The target is a YbhB/YbcL family Raf kinase inhibitor-like protein from sulfur-oxidizing symbionts.

Target sequence: MRTVSTITLLLLASPAQADQSFQLTSPDIKTGTLLDKTQVFNGFGCNGGNISPQLNWSGAPKKTKSFAVTVYDPDAPTGSGWWHWVIFNIPADAVELARNAGNPTSHLAPERSVQSRTDFGSAGFGGACPPKGHGKHRYQFKVHALDVQRLDIGPDSSGALAGYYINAHQLGVAEIEAIYERSTPLSPPANFSVK

Starting binder sequence: DNKATLVNKDTGEEVEVTISDADLAKLSYLDAVLAKALIEYLSKGDIDKAKKILEELKKRRAKSDNVYLGMFVSDAQYIINLIDAARAQ

The two are predicted to dock like this:
Amino acid sequence: MRTVSTITLLLLASPAQADQSFQLTSPDIKTGTLLDKTQVFNGFGCNGGNISPQLNWSGAPKKTKSFAVTVYDPDAPTGSGWWHWVIFNIPADAVELARNAGNPTSHLAPERSVQSRTDFGSAGFGGACPPKGHGKHRYQFKVHALDVQRLDIGPDSSGALAGYYINAHQLGVAEIEAIYERSTPLSPPANFSVK
Amino acid sequence: DNKATLVNKDTGEEVEVTISDADLAKLSYLDAVLAKALIEYLSKGDIDKAKKILEELKKRRAKSDNVYLGMFVSDAQYIINLIDAARAQ
């Protein structure tokens, strides 16, 4: 009857240990934490820095021929989320996007990469700006390892179209999911008046 | 510049609605005029006029795909809801 304890130890030793896996890290953002004002949009009533975070990755699948990076809010009340950043054709030897690479005029993104149209209507990184009082939104920063050197789509492609092509060529994906919210009062009884 | 701020009289907590000149330039002329007027009435405490303008902008948003209008209307409604909750107490 005292041999049952041995079986429990086998369950603790199992399969949660991963092989070298595709990982995305950042000094600027962390999964489960609020975005800093640096990554908040400058517009829509937000006054943020609108600076894309430093992104670093490692452990890409061996057959990777390019990368794409996407930033997507699935919680935006649009019926189809909100694409905050779409960049693809990142060379296979790249291991990072520098802080502010999402500003197309900075020229910090890899030369052959393409930053395509976001749901803001233009290319480049647009920071978080969820509607006031809507609660926390998720901001999914993903790096996608792709099996082609370039995607056969242009810079005017929507986030959804780019996402379709990215998924069709994806060998692996790594993610940081941050959060952000605006103007949720701390107290439900609102004794607010015009200042 | 174009800003109205509420303060919670008990806690000092502030919330605001704002629209930059750059965002105004993304709106149609009439929507931009109405958005500025809404903020001006809010900042003066003329809530009834601000609410009338908000209802007109909501009608205009229902027929528009302009995301800058949509976000402004959403934020303005949130602020007006806070005022209405306070007045009902």
């Amino acid at each position: 009857m005292r041999t049952v304890s041995t079986i429990t130890l086998l369950l603790l030793a199992s399969p949660a240990q991963a092989d070298q896996s595709f990982q995305l890290t950042s000094p600027d953002i962390k999964t489960g934490t609020l975005l800093d004002k640096t990554q908040v949009f400058n517009g829509f009533g937000c006054n943020g820095g609108n600076i894309s975070p430093q992104l670093n990755w490692s452990g890409a699948p061996k057959k990777t021929k390019s990368f794409a990076v996407t930033v997507y809010d699935p919680d935006a009340p649009t019926g189809s989320g909100w694409w905050h950043w779409v960049i693809f054709n990142i060379p296979a030897d790249a291991v990072e996007l520098a802080r502010n690479a999402g500003n197309p005029t900075s020229h910090l993104a890899p030369e052959r990469s393409v930053q395509s149209r976001t749901d803001f209507g233009s290319a480049g990184f647009g920071g978080a700006c969820p509607p006031k009082g809507h609660g926390k939104h998720r901001y999914q920063f993903k790096v996608h390892a792709l099996d082609v050197q370039r995607l056969d789509i242009g810079p005017d492609s929507s986030g959804a179209l780019a996402g379709y092509y990215i998924n069709a060529h994806q060998l692996g994906v790594a993610e940081i999911e941050a959060i952000y919210e605006r103007s949720t009062p701390l107290s439900p009884p609102a004794n607010f008046s015009v200042k | 510049d174009n800003k109205a701020t509420l303060v919670n009289k008990d806690t000092g907590e502030e919330v605001e609605v704002t629209i930059s000149d750059a965002d105004l330039a993304k709106l149609s002329y009439l929507d931009a005029v109405l958005a500025k007027a809404l903020i001006e009435y809010l900042s003066k405490g003329d809530i009834d006029k601000a609410k009338k303008i908000l209802e007109e902008l909501k009608k205009r948003r229902a027929k528009s795909d302009n995301v800058y209008l949509g976000m402004f209307v959403s934020d303005a409604q949130y602020i007006i809801n806070l005022i209405d909750a306070a007045r009902a107490q």

All structures and binding outcomes here are computed predictions, and none has been checked by experiment.

## Step 1: D10E+I47L

Each step mutates the parent, the best binder so far. Binder loop residue D10 hydrogen-bonds to and packs against target N191, while I47, in helix 3, only grazes target V194.

Once D10E+I47L is adopted, the binder is predicted to bind more loosely, and the parent stays. No reliable bound structure emerges. The longer glutamate may fit N191 poorly, or leucine may disturb the helix packing, but this pair cannot tell us which.

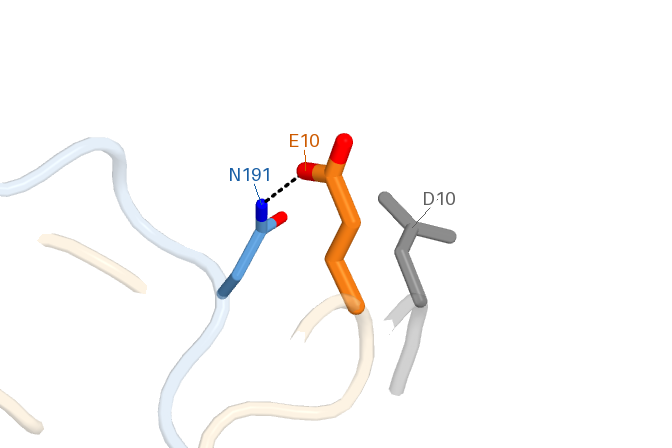
D10E beside target N191, with the old side chain gray, the new one orange and target residues blue. Throughout, dashed lines are the polar contacts of just the one model drawn; the text follows the consensus of the predictions, so the two can differ.

## Step 2: S20T

Binder S20 lies in a loop and has no lasting contact with the target.

Should S20T be made, predicted recognition improves greatly, and this variant becomes the parent. T20 makes no steady contact either, but binder D23, K26 and L27 now pack against target F44. Contacts from T18 to target G45, V67 to target F44 and M71 to target P131 are lost. The branched threonine may restrict the loop and so settle the following residues around F44.

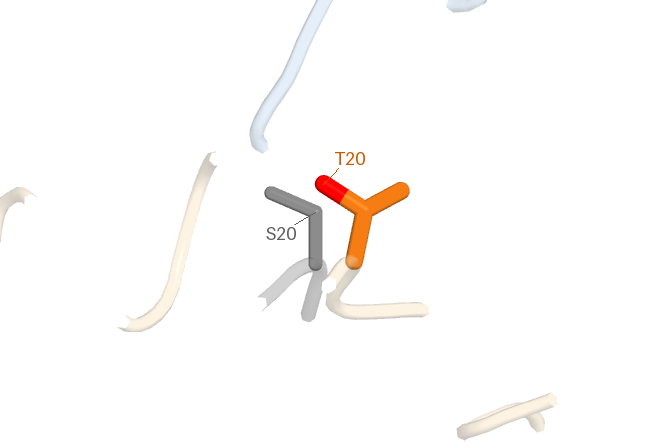
S20T, with no target residue close enough to draw.

## Step 3: I19M

Binder I19, in strand 2, just brushes target F44.

The binder carrying I19M is predicted to underperform the parent, which is kept. M19 does pack against F44, but L27 loses its contact with that ring. The flexible methionine may displace a better partner, so a new contact need not be a net gain.

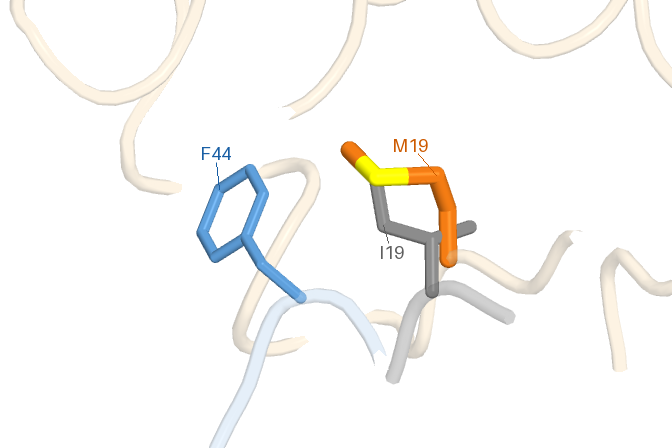
I19M beside target F44.

## Step 4: L27A+L82P

In the parent, loop residue L27 rests against target F44, and L82, in helix 4, against target P189.

Set against the parent, L27A+L82P is a far weaker predicted binder and is dropped. It has no dependable bound arrangement. Alanine removes most of a hydrophobic side chain, and proline lacks the backbone NH that a helix needs. Either could be responsible.

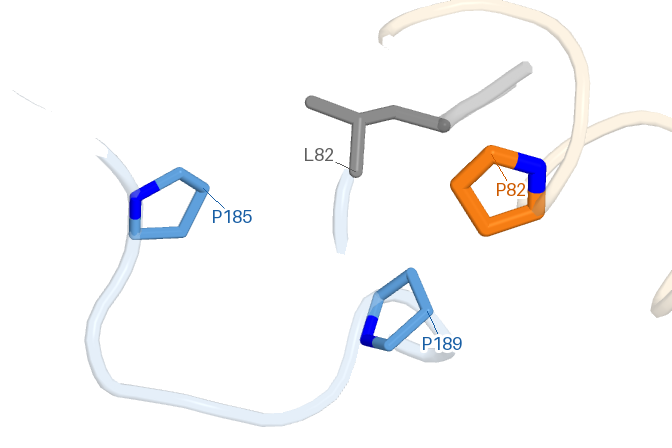
L82P, laid onto the parent's pose, with target P185 and P189.

## Step 5: L27F+M71K

Binder L27 touches target F44, and M71, in helix 4, nestles among target F41, F44, F120 and C129.

After L27F+M71K, the binder is expected to bind much more loosely, so neither mutation is kept. The model cannot place it with confidence. Lysine would bring a charge into a hydrophobic cluster, and phenylalanine may be the wrong shape at position 27, but their effects are not separated.

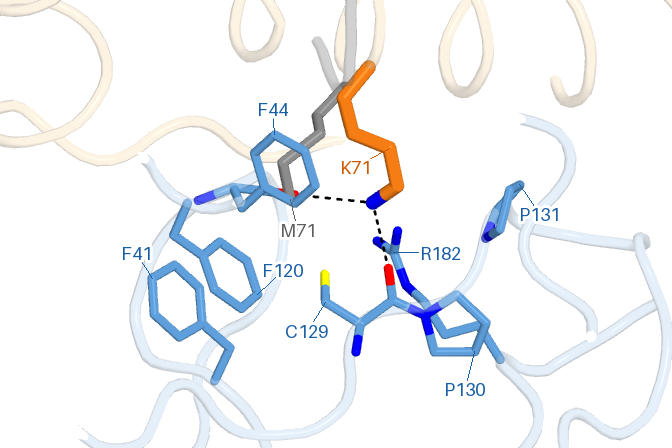
M71K with nearby target residues, including F41, F44, F120 and C129.

## Step 6: N8Q

Binder N8, in strand 1, hydrogen-bonds to target S187 and packs against target N191 and F192.

With N8Q adopted, the binder is predicted to bind about as before, and the parent stands. Q8 retains only the F192 contact, while binder K9 now packs against N191. The S187 hydrogen bond appears dispensable, or the neighbor's gain offsets its loss.

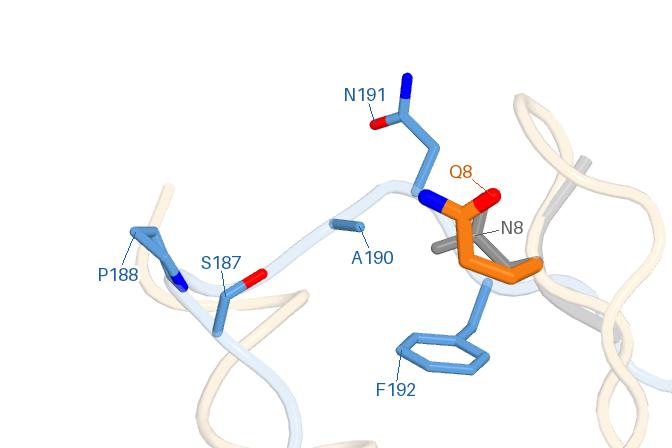
N8Q with target S187, P188, A190, N191 and F192.

## Step 7: K9T+D75W

Binder K9, in a loop, barely reaches target N191. D75, in helix 4, packs against target K132 and forms a salt bridge with target R182.

Should K9T+D75W be made, recognition is expected to deteriorate sharply, so the parent is retained. No trustworthy complex is found. Tryptophan removes a negative charge from between two basic residues and adds considerable bulk. That is a plausible cause, although K9T may contribute.

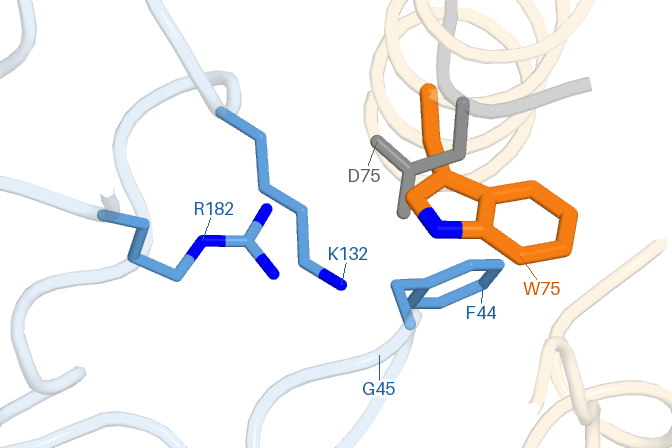
D75W with target F44, G45, K132 and R182.

## Step 8: L6Q

Binder L6, in strand 1, lies against target F192, S193 and V194.

The L6Q binder falls far short of the parent in predicted binding and is discarded. Its position on the target becomes uncertain. Leucine covers a largely nonpolar stretch of the target's strand, where a glutamine amide would probably lose water without finding hydrogen-bond partners.

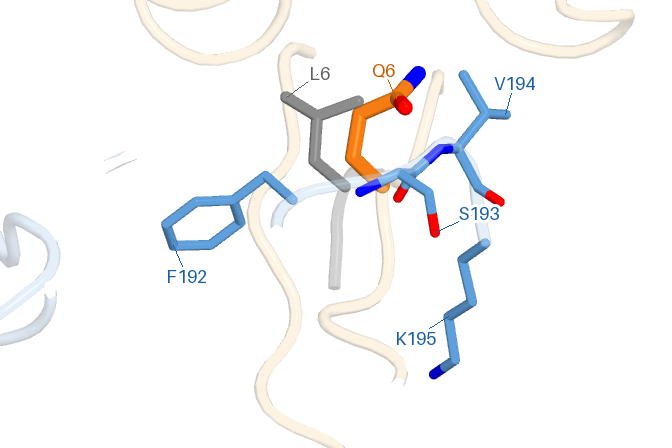
L6Q, laid onto the parent's pose, with target F192, S193, V194 and K195.

## Step 9: Y68P

Binder Y68, in helix 4, packs against target F41, F44 and F120 and hydrogen-bonds to the F120 backbone.

Compared with the parent, Y68P is a much weaker binder in the prediction and is not carried forward. No convincing bound structure remains. Proline can supply neither the aromatic surface nor the hydroxyl of tyrosine, and it may also distort the helix.

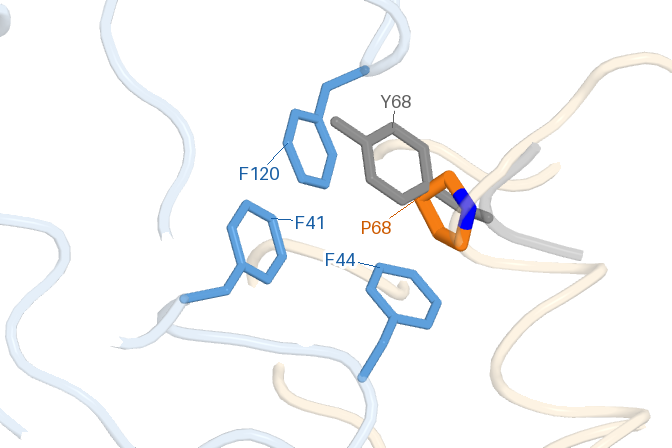
Y68P, laid onto the parent's pose, with target F41, F44 and F120.

## Step 10: K9L

Binder K9 has only a glancing contact with target N191.

After K9L, the binder is expected to bind more tightly, and it becomes the parent. L9 forms a backbone-to-backbone hydrogen bond with N191 and packs against target N191, F192 and S193. Binder L6 and N8 gain contacts with target P189, and I83 with target V194. In exchange, L6 leaves S193 and V194, and N8 leaves F192.

Leucine probably lies against the target strand better than charged lysine, helping the two backbones pair. Threonine at this position appeared only alongside D75W, so it offers no clean comparison.

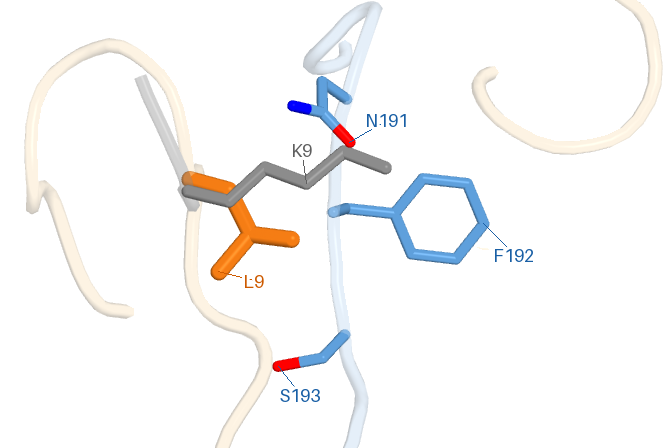
K9L with target N191, F192 and S193.

## Step 11: S43A

Binder S43, in helix 2, lightly touches target V194 and K195.

Once S43A is adopted, predicted binding is essentially unchanged, and the parent stays. A43 makes the same faint contacts, which suggests that the serine hydroxyl contributes little.

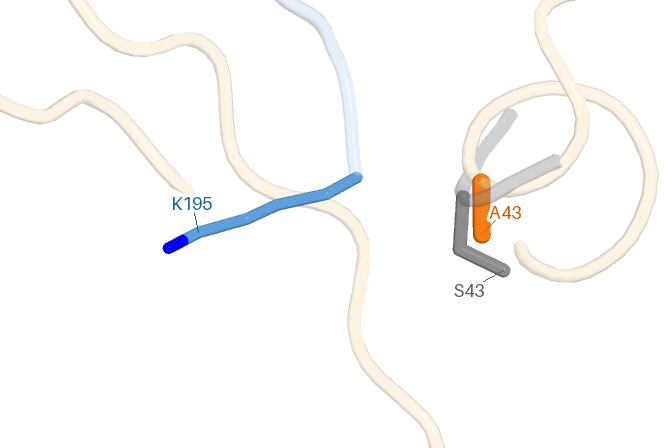
S43A near target K195.

## Step 12: I53V

Binder I53, in helix 3, has no persistent contact with the target.

Should I53V be made, modelled recognition deteriorates greatly, and the mutation is rejected. V53 also stays clear of the target, and the only contact change is a gain, between binder V15 and target L186. The contacts do not explain this result. The shorter side chain might loosen the binder's own core.

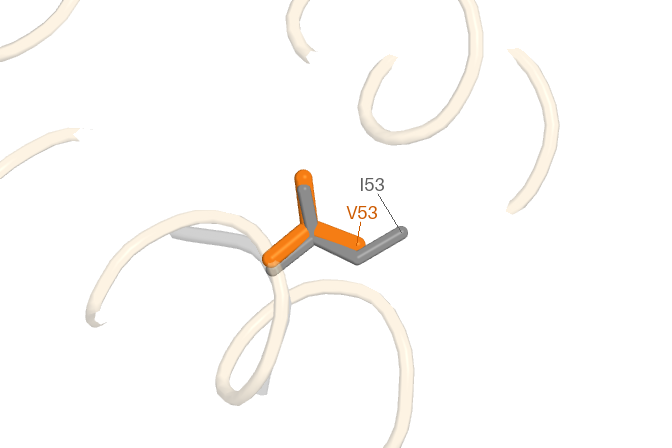
I53V, with no target residue near enough to draw.

## Step 13: Q89F

Q89, the binder's C-terminal residue, hydrogen-bonds to the backbone of target P188 and P189.

The binder carrying Q89F is predicted to underperform the parent by a wide margin and is set aside. It cannot be reliably positioned on the target. Proline backbones offer carbonyl acceptors, which glutamine's side chain can satisfy and phenylalanine's cannot, so the mutation probably removes a polar anchor.

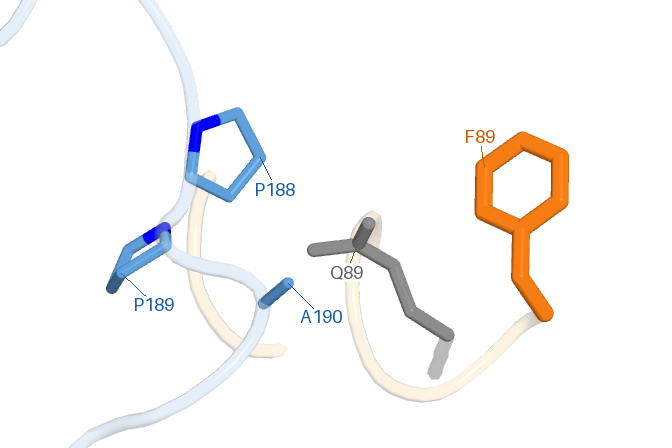
Q89F, laid onto the parent's pose, with target P188, P189 and A190.

## Step 14: D10E

This mutation now appears alone, in a parent whose D10 hydrogen-bonds to target N191.

Set against that parent, D10E is a weaker predicted binder, so aspartate stays. E10 merely skims target A190 and N191. Binder L6 also loses its packing against target P189, and Q89 its hydrogen bond to that residue. The charge is unchanged, so the extra methylene probably spoils the geometry. This agrees with step 1, though it does not clear I47L.

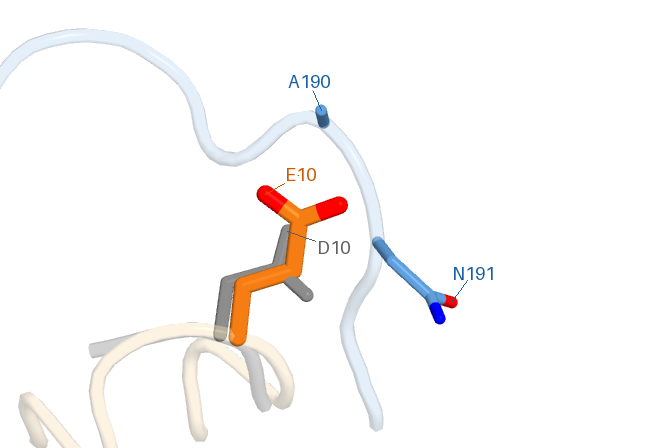
D10E with target A190 and N191.

## Step 15: T18V+K52E

Binder T18, in strand 2, grazes target G45, while K52, in helix 3, makes no steady target contact.

After T18V+K52E, the binder is predicted to bind more tightly, and both mutations pass into the new parent. V18 still only grazes G45, and E52 remains off the interface, so contacts do not account for the gain. Valine suits strands, and the charge reversal could help the binder's own electrostatics, but neither mutation can be credited alone.

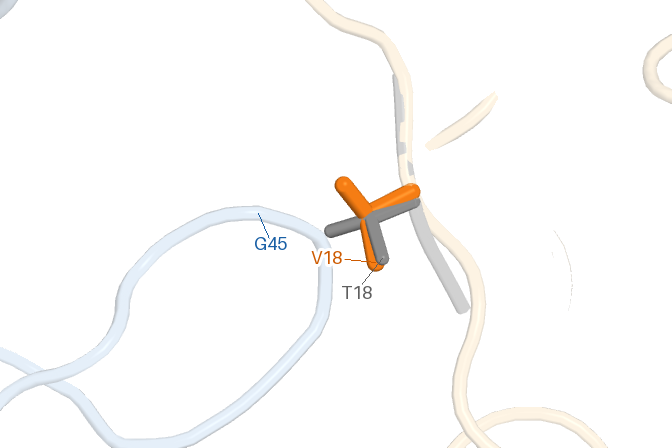
T18V beside target G45.

## Step 16: L27V

Binder L27 packs against target F44.

With L27V adopted, the binder is predicted to bind far more loosely, and leucine is kept. V27 has no steady target contact, and a new hydrogen bond from the binder's E16 backbone to target K132 does not compensate. Valine is probably too short to reach F44. Since the alanine and phenylalanine variants also fared badly, albeit with second mutations, leucine's particular shape may matter as well as its hydrophobicity.

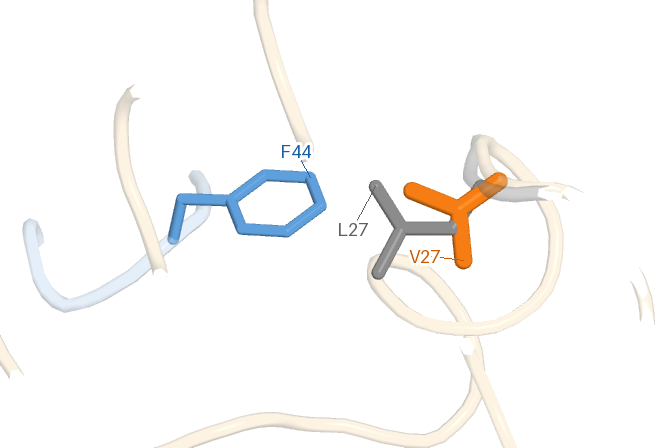
L27V beside target F44.

## What the predictions favor

The best design carries K9L+T18V+S20T+K52E and is predicted to bind far better than the starting binder, with a confidently modelled interface.

Final binder sequence: DNKATLVNLDTGEEVEVVITDADLAKLSYLDAVLAKALIEYLSKGDIDKAKEILEELKKRRAKSDNVYLGMFVSDAQYIINLIDAARAQ

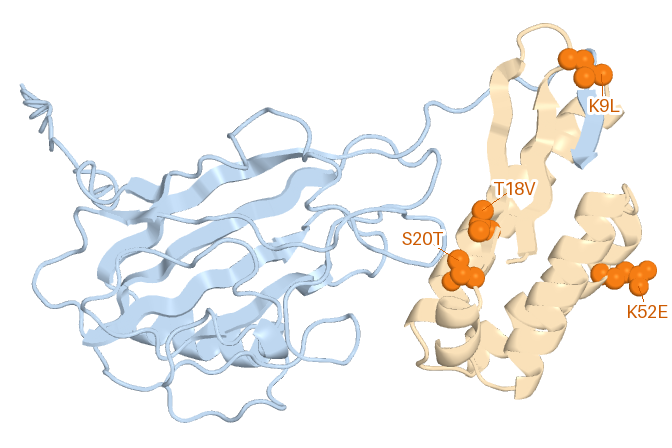
The whole final complex, with the target pale blue, the binder pale orange and side chains that differ from the start as orange spheres.

The predictions favor a binder that holds two main regions. One is the target's hydrophobic cluster of F41, F44 and F120. It takes the aromatic binder Y68, which also hydrogen-bonds to the F120 backbone, and the nonpolar M71, with leucine at position 27 against F44. Threonine at position 20 seems to support this packing indirectly. Nearby, the acidic binder D75 pairs with target R182, although it was never mutated alone.

The other is the target's C-terminal segment, where the backbones of binder T5, V7 and L9 pair with target K195, S193 and N191. The models prefer leucine at positions 6 and 9, a short aspartate at 10 for N191, and glutamine at 89 for the backbone of target P188 and P189. Positions 8 and 43 tolerate the conservative changes tried.

The predictions argue against polar side chains on the hydrophobic contacts, proline in helix 4, shortening L27, lengthening D10 and placing methionine at 19. They also favor keeping I53, since even a small change away from the interface can carry a large predicted cost.